# Designing a minibinder for pyridoxamine 5-phosphate oxidase

The target is a protein annotated as pyridoxamine 5-phosphate oxidase, or possibly one domain of it. The site of interest lies around a strand near its C-terminus, with neighbouring strands, helices and loops.

Target sequence: MASWQEFERQAPALAEVARRLMEGCRGRVLATLRKDGSPRVSGIETIWRDGELWTGSMPRAVKAFDLRRDPRMAIHVASAEPDVEEPSAWEGDVKLAGRAVEVTDPEVLEPFQLPGSDSHLFRIELAKVVWTRIEGDEMGHGRLA

Starting design, a 65-residue minibinder: MLREYEFKFETPNGFVTLSIIAPDDVDVDATAEEEKEFLLTTPEGKELLSKLKISTEDFDGKKSS

Predicted structure:
């Protein structure tokens, strides 16, 4: 598992794209595991703080209990679909797989000012990151034609 | 430690490109094949390729059945 900071040091350009997509996209989807091992999907908000990636959750949110039981998770972020005339302008999508590990230390939680005394905070640990995109170039339109 | 991998799948108007960051013990070839298979075989993947004007036949390099 790698921290966001380790990921950013290893692949700074990809980290910049992943962060930009996650900050700008409305369609962030979190996958967690139910008690019986079946999947759950839900929305997710992400927070960058102190070089780490975090996610918060309202008190008693079902995804928070999923993660307490089994911290394995995945996140899918897709950018807005491109103008049909410029497919290569599509910024792509990003899939992250790893763990969301709950943090309960009051000193760690206090700066986040979460809305409610029983809000949940998780630090994201990464097992892999995949960025899928279309790469055309201006030469591609006439390169072999 | 983490390594960066890149896979390119040629299309008539460019490339579908995957950048994968993973530890050495992750089978990144399998990861890339899973993504390719998703794009070619699922309704969601086919819809994305259609919106990007990429034929599934052209994406896989196939000319005919």
């Amino acid at each position: 598992m790698a921290s966001w900071q380790e990921f950013e040091r290893q692949a700074p350009a990809l980290a910049e794209v992943a962060r930009r997509l996650m900050e700008g996209c409305r369609g962030r989807v979190l996958a967690t595991l139910r008690k019986d091992g079946s999947p759950r999907v839900s929305g997710i908000e992400t927070i960058w703080r102190d070089g780490e990636l975090w996610t918060g959750s309202m008190p008693r949110a079902v995804k928070a209990f999923d993660l307490r039981r089994d911290p394995r998770m995945a996140i899918h972020v897709a950018s807005a679909e491109p103008d049909v005339e410029e497919p290569s302008a599509w910024e792509g999508d990003v899939k992250l797989a790893g763990r969301a590990v709950e943090v309960t230390d009051p000193e760690v939680l206090e700066p986040f000012q979460l809305p409610g005394s029983d809000s949940h905070l998780f630090r994201i640990e990464l097992a892999k990151v995949v960025w899928t995109r279309i790469e055309g170039d201006e030469m591609g339109h006439g390169r072999l034609a | 430690m983490l390594r960066e991998y890149e896979f390119k799948f040629e299309t008539p108007n460019g490339f579908v490109t995957l950048s994968i960051i993973a530890p050495d013990d992750v089978d990144v070839d399998a990861t890339a094949e899973e993504e390719k298979e998703f794009l070619l075989t699922t309704p969601e993947g086919k819809e994305l390729l259609s919106k990007l004007k990429i034929s599934t036949e052209d994406f896989d390099g196939k000319k005919s059945s």

All structures and binding effects described here are predicted by computation, and none is measured. Each variant is made from the template, meaning the best design so far, and is compared with it. Mutations always refer to the binder.

## 1. I20L

Q: What does I20L do in the binder's second strand?

A: The variant ranks lower, and the starting design remains the template. Leucine generally favors strands less than isoleucine does, which may matter. Neither design can be placed reliably on the target, however, so contacts offer no explanation.

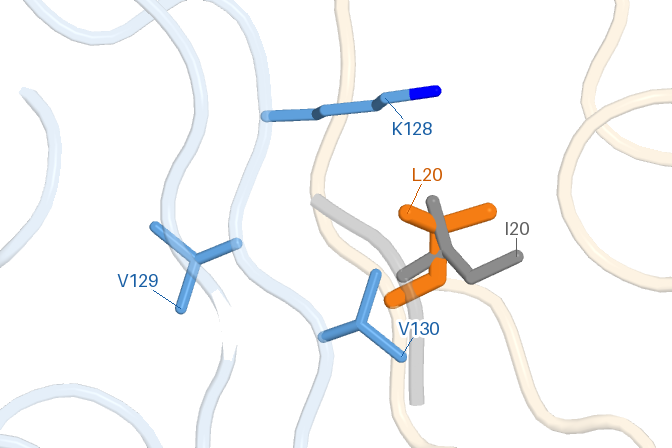
I20L beside target K128, V129 and V130, with the old side chain in gray, the new one in orange and target residues in blue. These views use one predicted model apiece and draw its polar contacts as dashes; the description keeps to bonds found in a majority of the models.

## 2. F15Y

Q: F15Y adds a hydroxyl to an aromatic ring in the second strand. How does it compare?

A: Predicted affinity stays about level, and the template keeps F15. The binding arrangement is uncertain with either ring, so no role can be assigned to the hydroxyl.

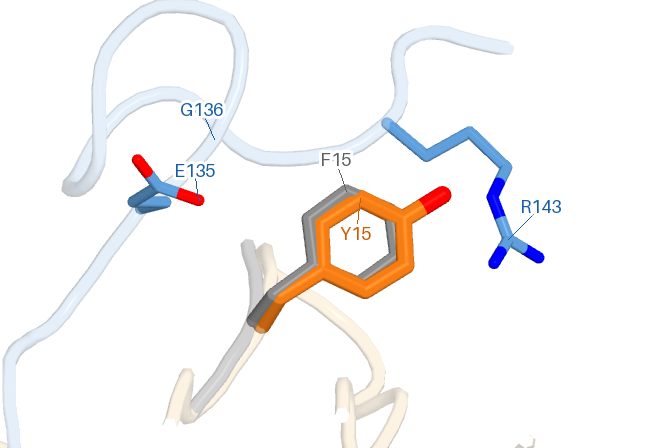
F15Y with target E135, G136 and R143.

## 3. V16I, T17V and P23E

Q: What follows from combining V16I and T17V in the second strand with P23E in the loop after it?

A: Predicted affinity rises, and this variant becomes the template. The binder now has a well-defined placement. Its I16 rests against target I134, while V17 forms a backbone hydrogen bond with target R133 and lies against R133 and E135. Binder E23 contacts target M1 and A127, hydrogen-bonds to the backbone of A2, and pairs its backbone with A127.

The pattern suggests that the binder extends the target's sheet. Because the mutations arrive together, none can take the credit alone.

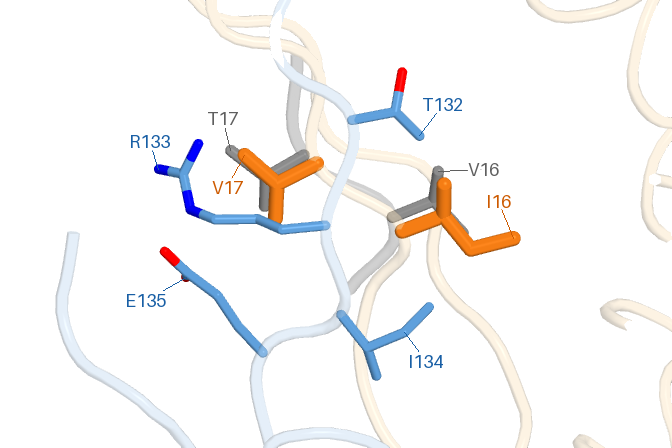
T17V and V16I with target T132, R133, I134 and E135.

## 4. V17P

Q: How does the second strand respond to V17P?

A: The variant is expected to be a far weaker binder and is discarded. Binder V17 pairs its backbone with target R133, whereas the proline variant has no reliable placement. Proline lacks an amide hydrogen and restricts the backbone, so it probably disrupts strand pairing.

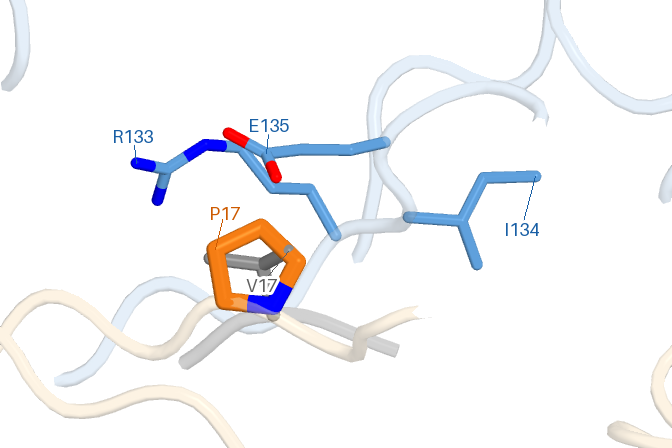
V17P with target R133, I134 and E135.

## 5. L52H

Q: L52H puts a polar ring in the binder's second helix. What is the effect?

A: The ranking is essentially unchanged, and L52 stays. Both side chains sit against target P87 and I134, suggesting some tolerance here. Elsewhere, binder L48 gains contact with target I134, while binder K8 loses its salt bridge to target E135.

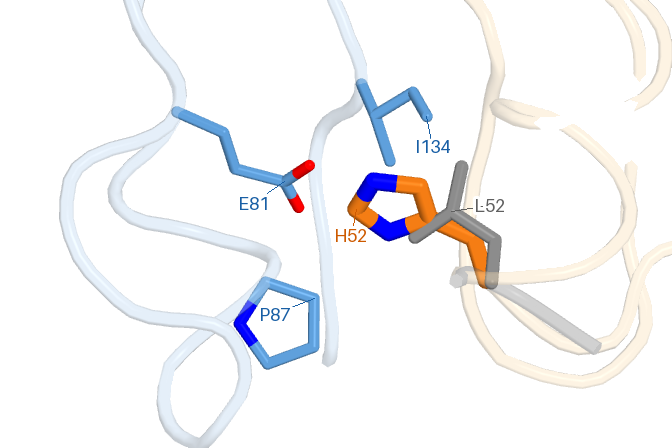
L52H with target E81, P87 and I134.

## 6. E6R, E35K and E47L

Q: What happens with E6R in the first strand, E35K in the first helix and E47L in the second helix?

A: Predicted affinity falls, so the template stands. In the template, E6 forms a salt bridge with target R133, E35 forms one with target K95, and E47 has no lasting partner. The variant cannot be placed with confidence. Positive charges facing positive target residues are a plausible cause, although the mutations are not separated.

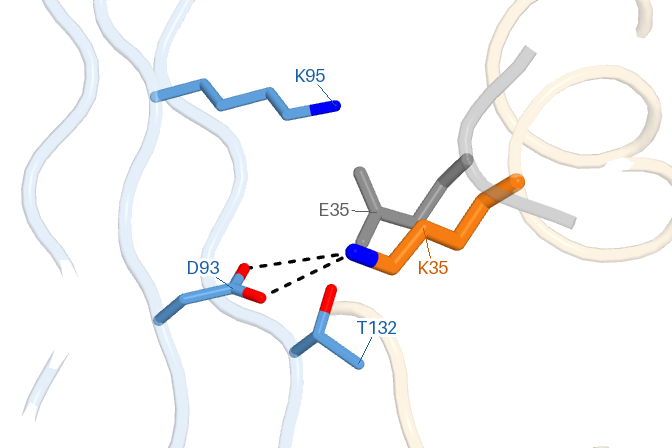
E35K with target D93, K95 and T132.

## 7. I16D

Q: Where does I16D, in the second strand, rank?

A: It ranks far lower and is set aside. Binder I16 makes a hydrophobic contact with target I134, and with aspartate no dependable complex emerges. Burying a charge against a nonpolar side chain is costly, and aspartate forms strands poorly, so either effect could contribute.

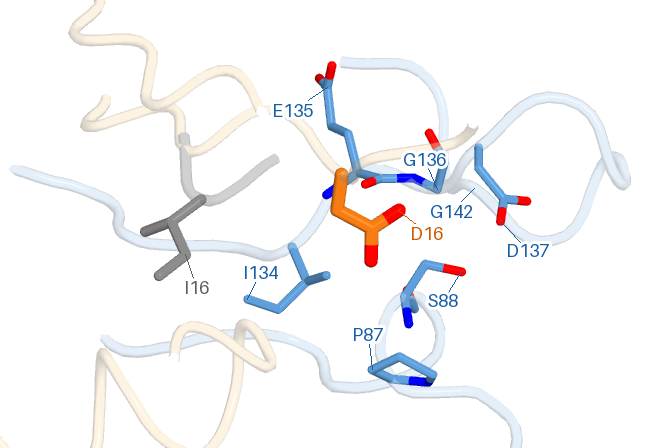
I16D, laid onto the earlier design's pose, with target residues including P87, I134, E135 and D137.

## 8. E47K

Q: E47K reverses a charge in the second helix. What is the result?

A: This variant is expected to be a stronger binder and becomes the template. Binder E47 has no persistent target contact, while K47 just grazes target E81. Replacing a negative charge with a positive one near an acidic loop plausibly helps, though the contact is marginal.

Other contacts shift too. Binder E4 meets target A11, binder I21 trades target A11 for Q10 and V129, and binder E23 loses its hydrogen bond to target A2.

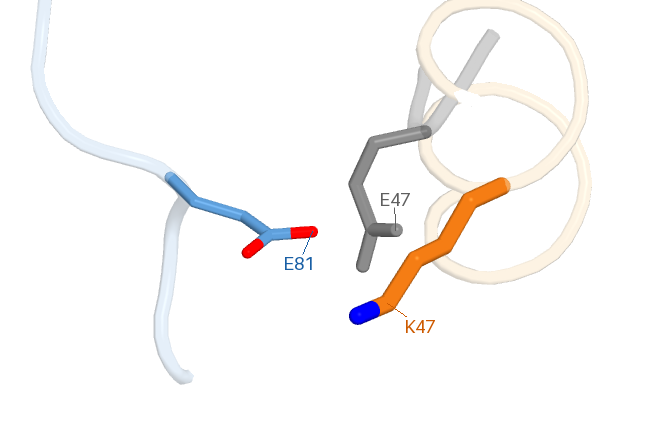
E47K with target E81.

## 9. N13K, S19L and L52I

Q: How do N13K in a loop, S19L in the second strand and L52I in the second helix fare together?

A: Predicted affinity falls sharply, and none is kept. Binder K13 loses the faint contacts that asparagine makes. L19 keeps the backbone pairing with target W131 and reaches target L14, but cannot make serine's hydrogen bond to target R133. I52 retains target I134 while giving up E86, P87 and W90.

The salt bridge from binder E6 to target R133 also disappears, as does the contact of binder I16 with target I134. The drop cannot be traced to any single mutation.

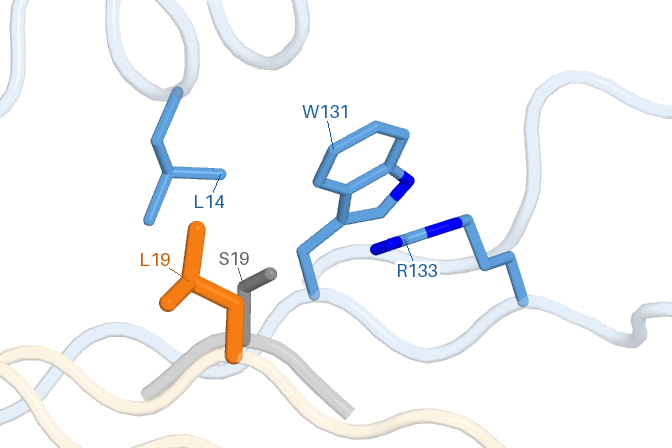
S19L with target L14, W131 and R133.

## 10. I21A

Q: What comes of shortening a second-strand side chain with I21A?

A: The variant ranks higher and takes over as the template. Binder I21 touches target F7, Q10, L14 and V129, whereas alanine keeps only the F7 contact and the backbone bond to V129. Binder L2 also gains contact with target A127. Isoleucine may be too bulky for a comfortable fit, but the contacts alone do not explain the gain.

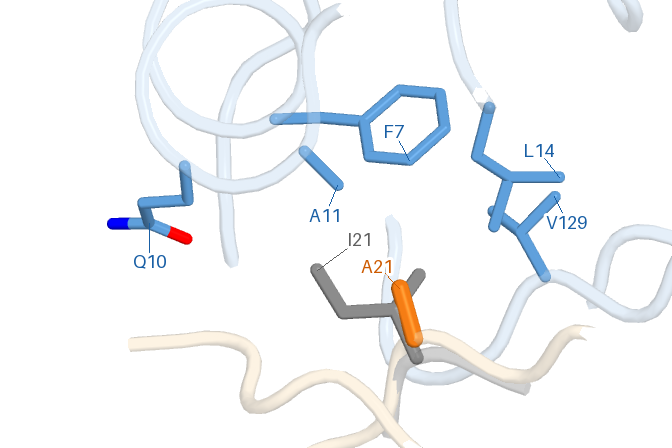
I21A with target F7, Q10, A11, L14 and V129.

## 11. L18F

Q: L18F places an aromatic ring midway along the second strand. How does it compare?

A: Predicted affinity rises greatly, making this the new template. Binder L18 only skims target V130 through R133, while F18 settles against target T132. The broader ring probably fills space that leucine leaves open.

Binder E23 also gains contact with target M1. The improvement comes despite lost contacts at binder A22, L49 and L52, and despite binder E6 and E35 approaching the like charges of target E135 and D93, respectively.

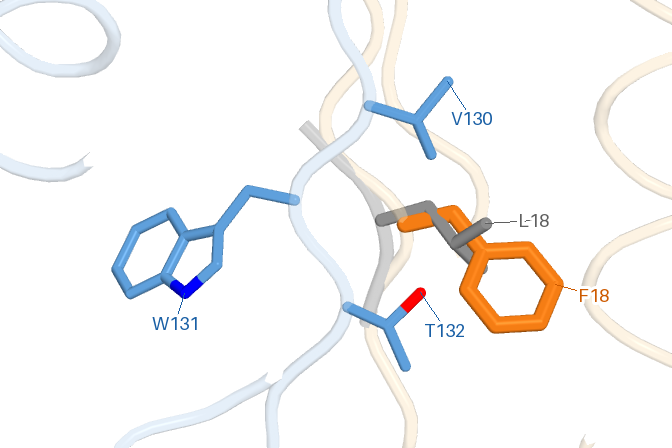
L18F with target V130, W131 and T132.

## 12. V26D

Q: What does V26D do in the loop before the first helix?

A: It ranks lower, so V26 stays. Valine only brushes target A127 and K128, while aspartate forms a salt bridge with K128. Binder I20 and A22 also gain contact with that lysine, and binder E23 loses target M1. These changes do not clearly explain the decline, though an exposed salt bridge may fail to repay the cost of shedding water.

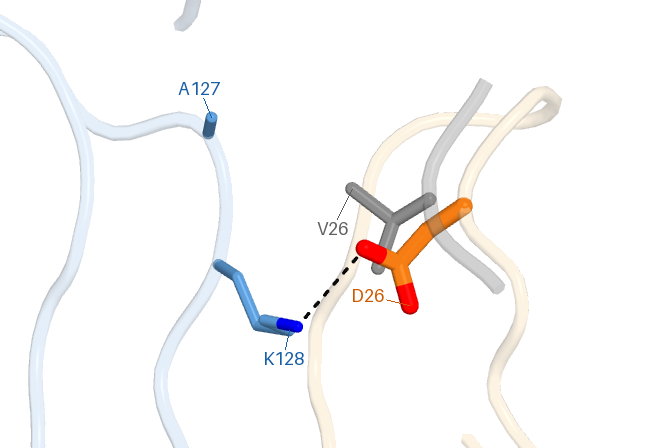
V26D with target A127 and K128.

## 13. F38G

Q: What is the effect of F38G in the first helix?

A: A much weaker binder is expected, and the template is unchanged. Binder F38 lies against target H76 and K95, whereas glycine holds no stable contact. Binder E35 also loses its hydrogen bond to target T132. New contacts, including a salt bridge from binder K51 to target E81, do not compensate. Removing the ring likely leaves a gap, and glycine may also loosen the helix.

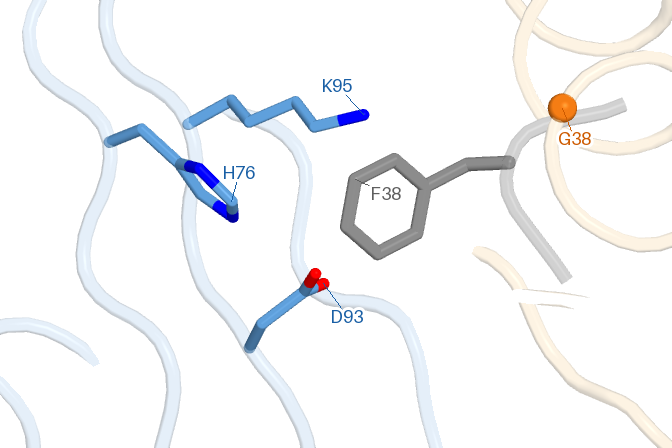
F38G with target H76, D93 and K95.

## 14. E23P

Q: E23P restores the starting residue just after the second strand. Where does it rank?

A: The variant ranks far lower, and E23 is retained. Glutamate contacts target M1 and A127 and shares a backbone hydrogen bond with A127. Proline scarcely reaches that alanine, and binder L2 loses contact with it too. Proline's missing amide hydrogen probably cuts the strand pairing short, which suggests that P23E contributes to the gain in variant 3.

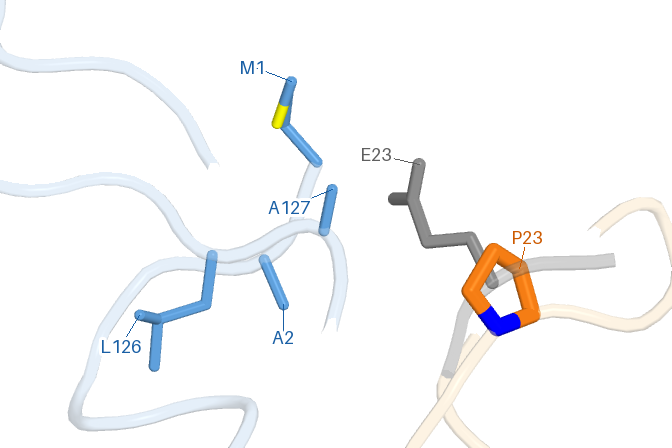
E23P with target M1, A2, L126 and A127.

## 15. A21V

Q: How does A21V, a side chain of intermediate size, perform in the second strand?

A: Predicted affinity hardly moves, so A21 remains. Valine preserves the contact with target F7 and the backbone bond to V129, and adds target L14. Binder L2 and E4 rearrange around target Q10, with L2 leaving target A127. Taken with variant 10, this suggests room for alanine or valine, while isoleucine fits less well.

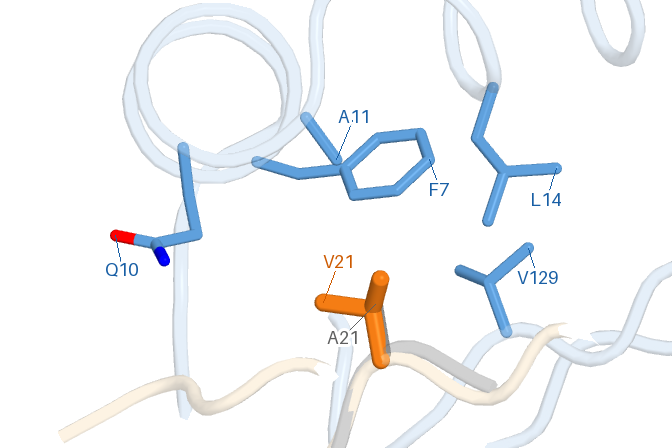
A21V with target F7, Q10, A11, L14 and V129.

## 16. L2V, S19T and A22G

Q: What happens when L2V near the N-terminus joins S19T and A22G in the second strand?

A: Predicted affinity falls steeply, and the template stands. Binder V2 stays beside target Q10 but loses leucine's contacts with target A2, F7 and A127. T19 keeps serine's hydrogen bonds yet no longer nestles against target W131. G22, like alanine, has little contact with the target.

Binder A21 also loses target F7, and binder E23 sits less snugly against target A127. A shorter side chain at position 2 and a more flexible strand may both matter, but their effects are not isolated.

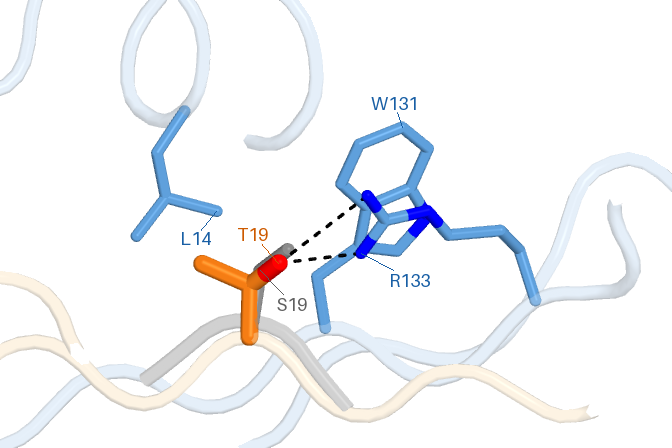
S19T with target L14, W131 and R133.

## What this target wants from a binder

The best design is variant 11, which carries V16I, T17V, L18F, I21A, P23E and E47K. It ranks far above the start, and its interface is predicted with confidence.

Final sequence: MLREYEFKFETPNGFIVFSIAAEDDVDVDATAEEEKEFLLTTPEGKKLLSKLKISTEDFDGKKSS

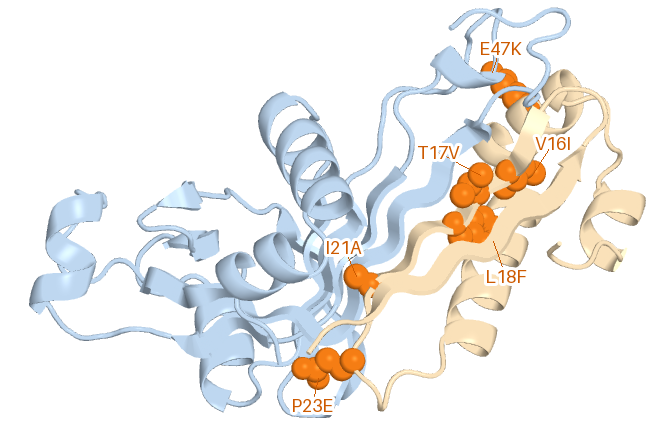
The final complex, with the target in pale blue, the binder in pale orange and side chains that differ from the start as orange spheres.

The predictions favor a binder strand running antiparallel to the target's, with binder positions 15, 17, 19, 21 and 23 making backbone hydrogen bonds to target E135, R133, W131, V129 and A127. Along it, they favor a hydrophobic residue at 16 against target I134, an aromatic ring at 18 against target T132, and alanine or valine at 21. Serine at 19 hydrogen-bonds to target R133, though its replacements appear only alongside other mutations.

Around this strand, the modelled interface benefits from a large side chain at binder 38 against target H76 and K95, and from lysine at 47 near target E81. Glutamates at binder 6 and 35 complement target R133 and K95, and binder L2 covers target F7 and A127, again with evidence only from combined mutations.

The predictions argue against proline at binder 17 or 23, aspartate at 16 or 26, and glycine at 38. Extra contacts alone do not ensure higher predicted affinity, so preserving the strand pairing and matching side-chain size to the available space are the better guides.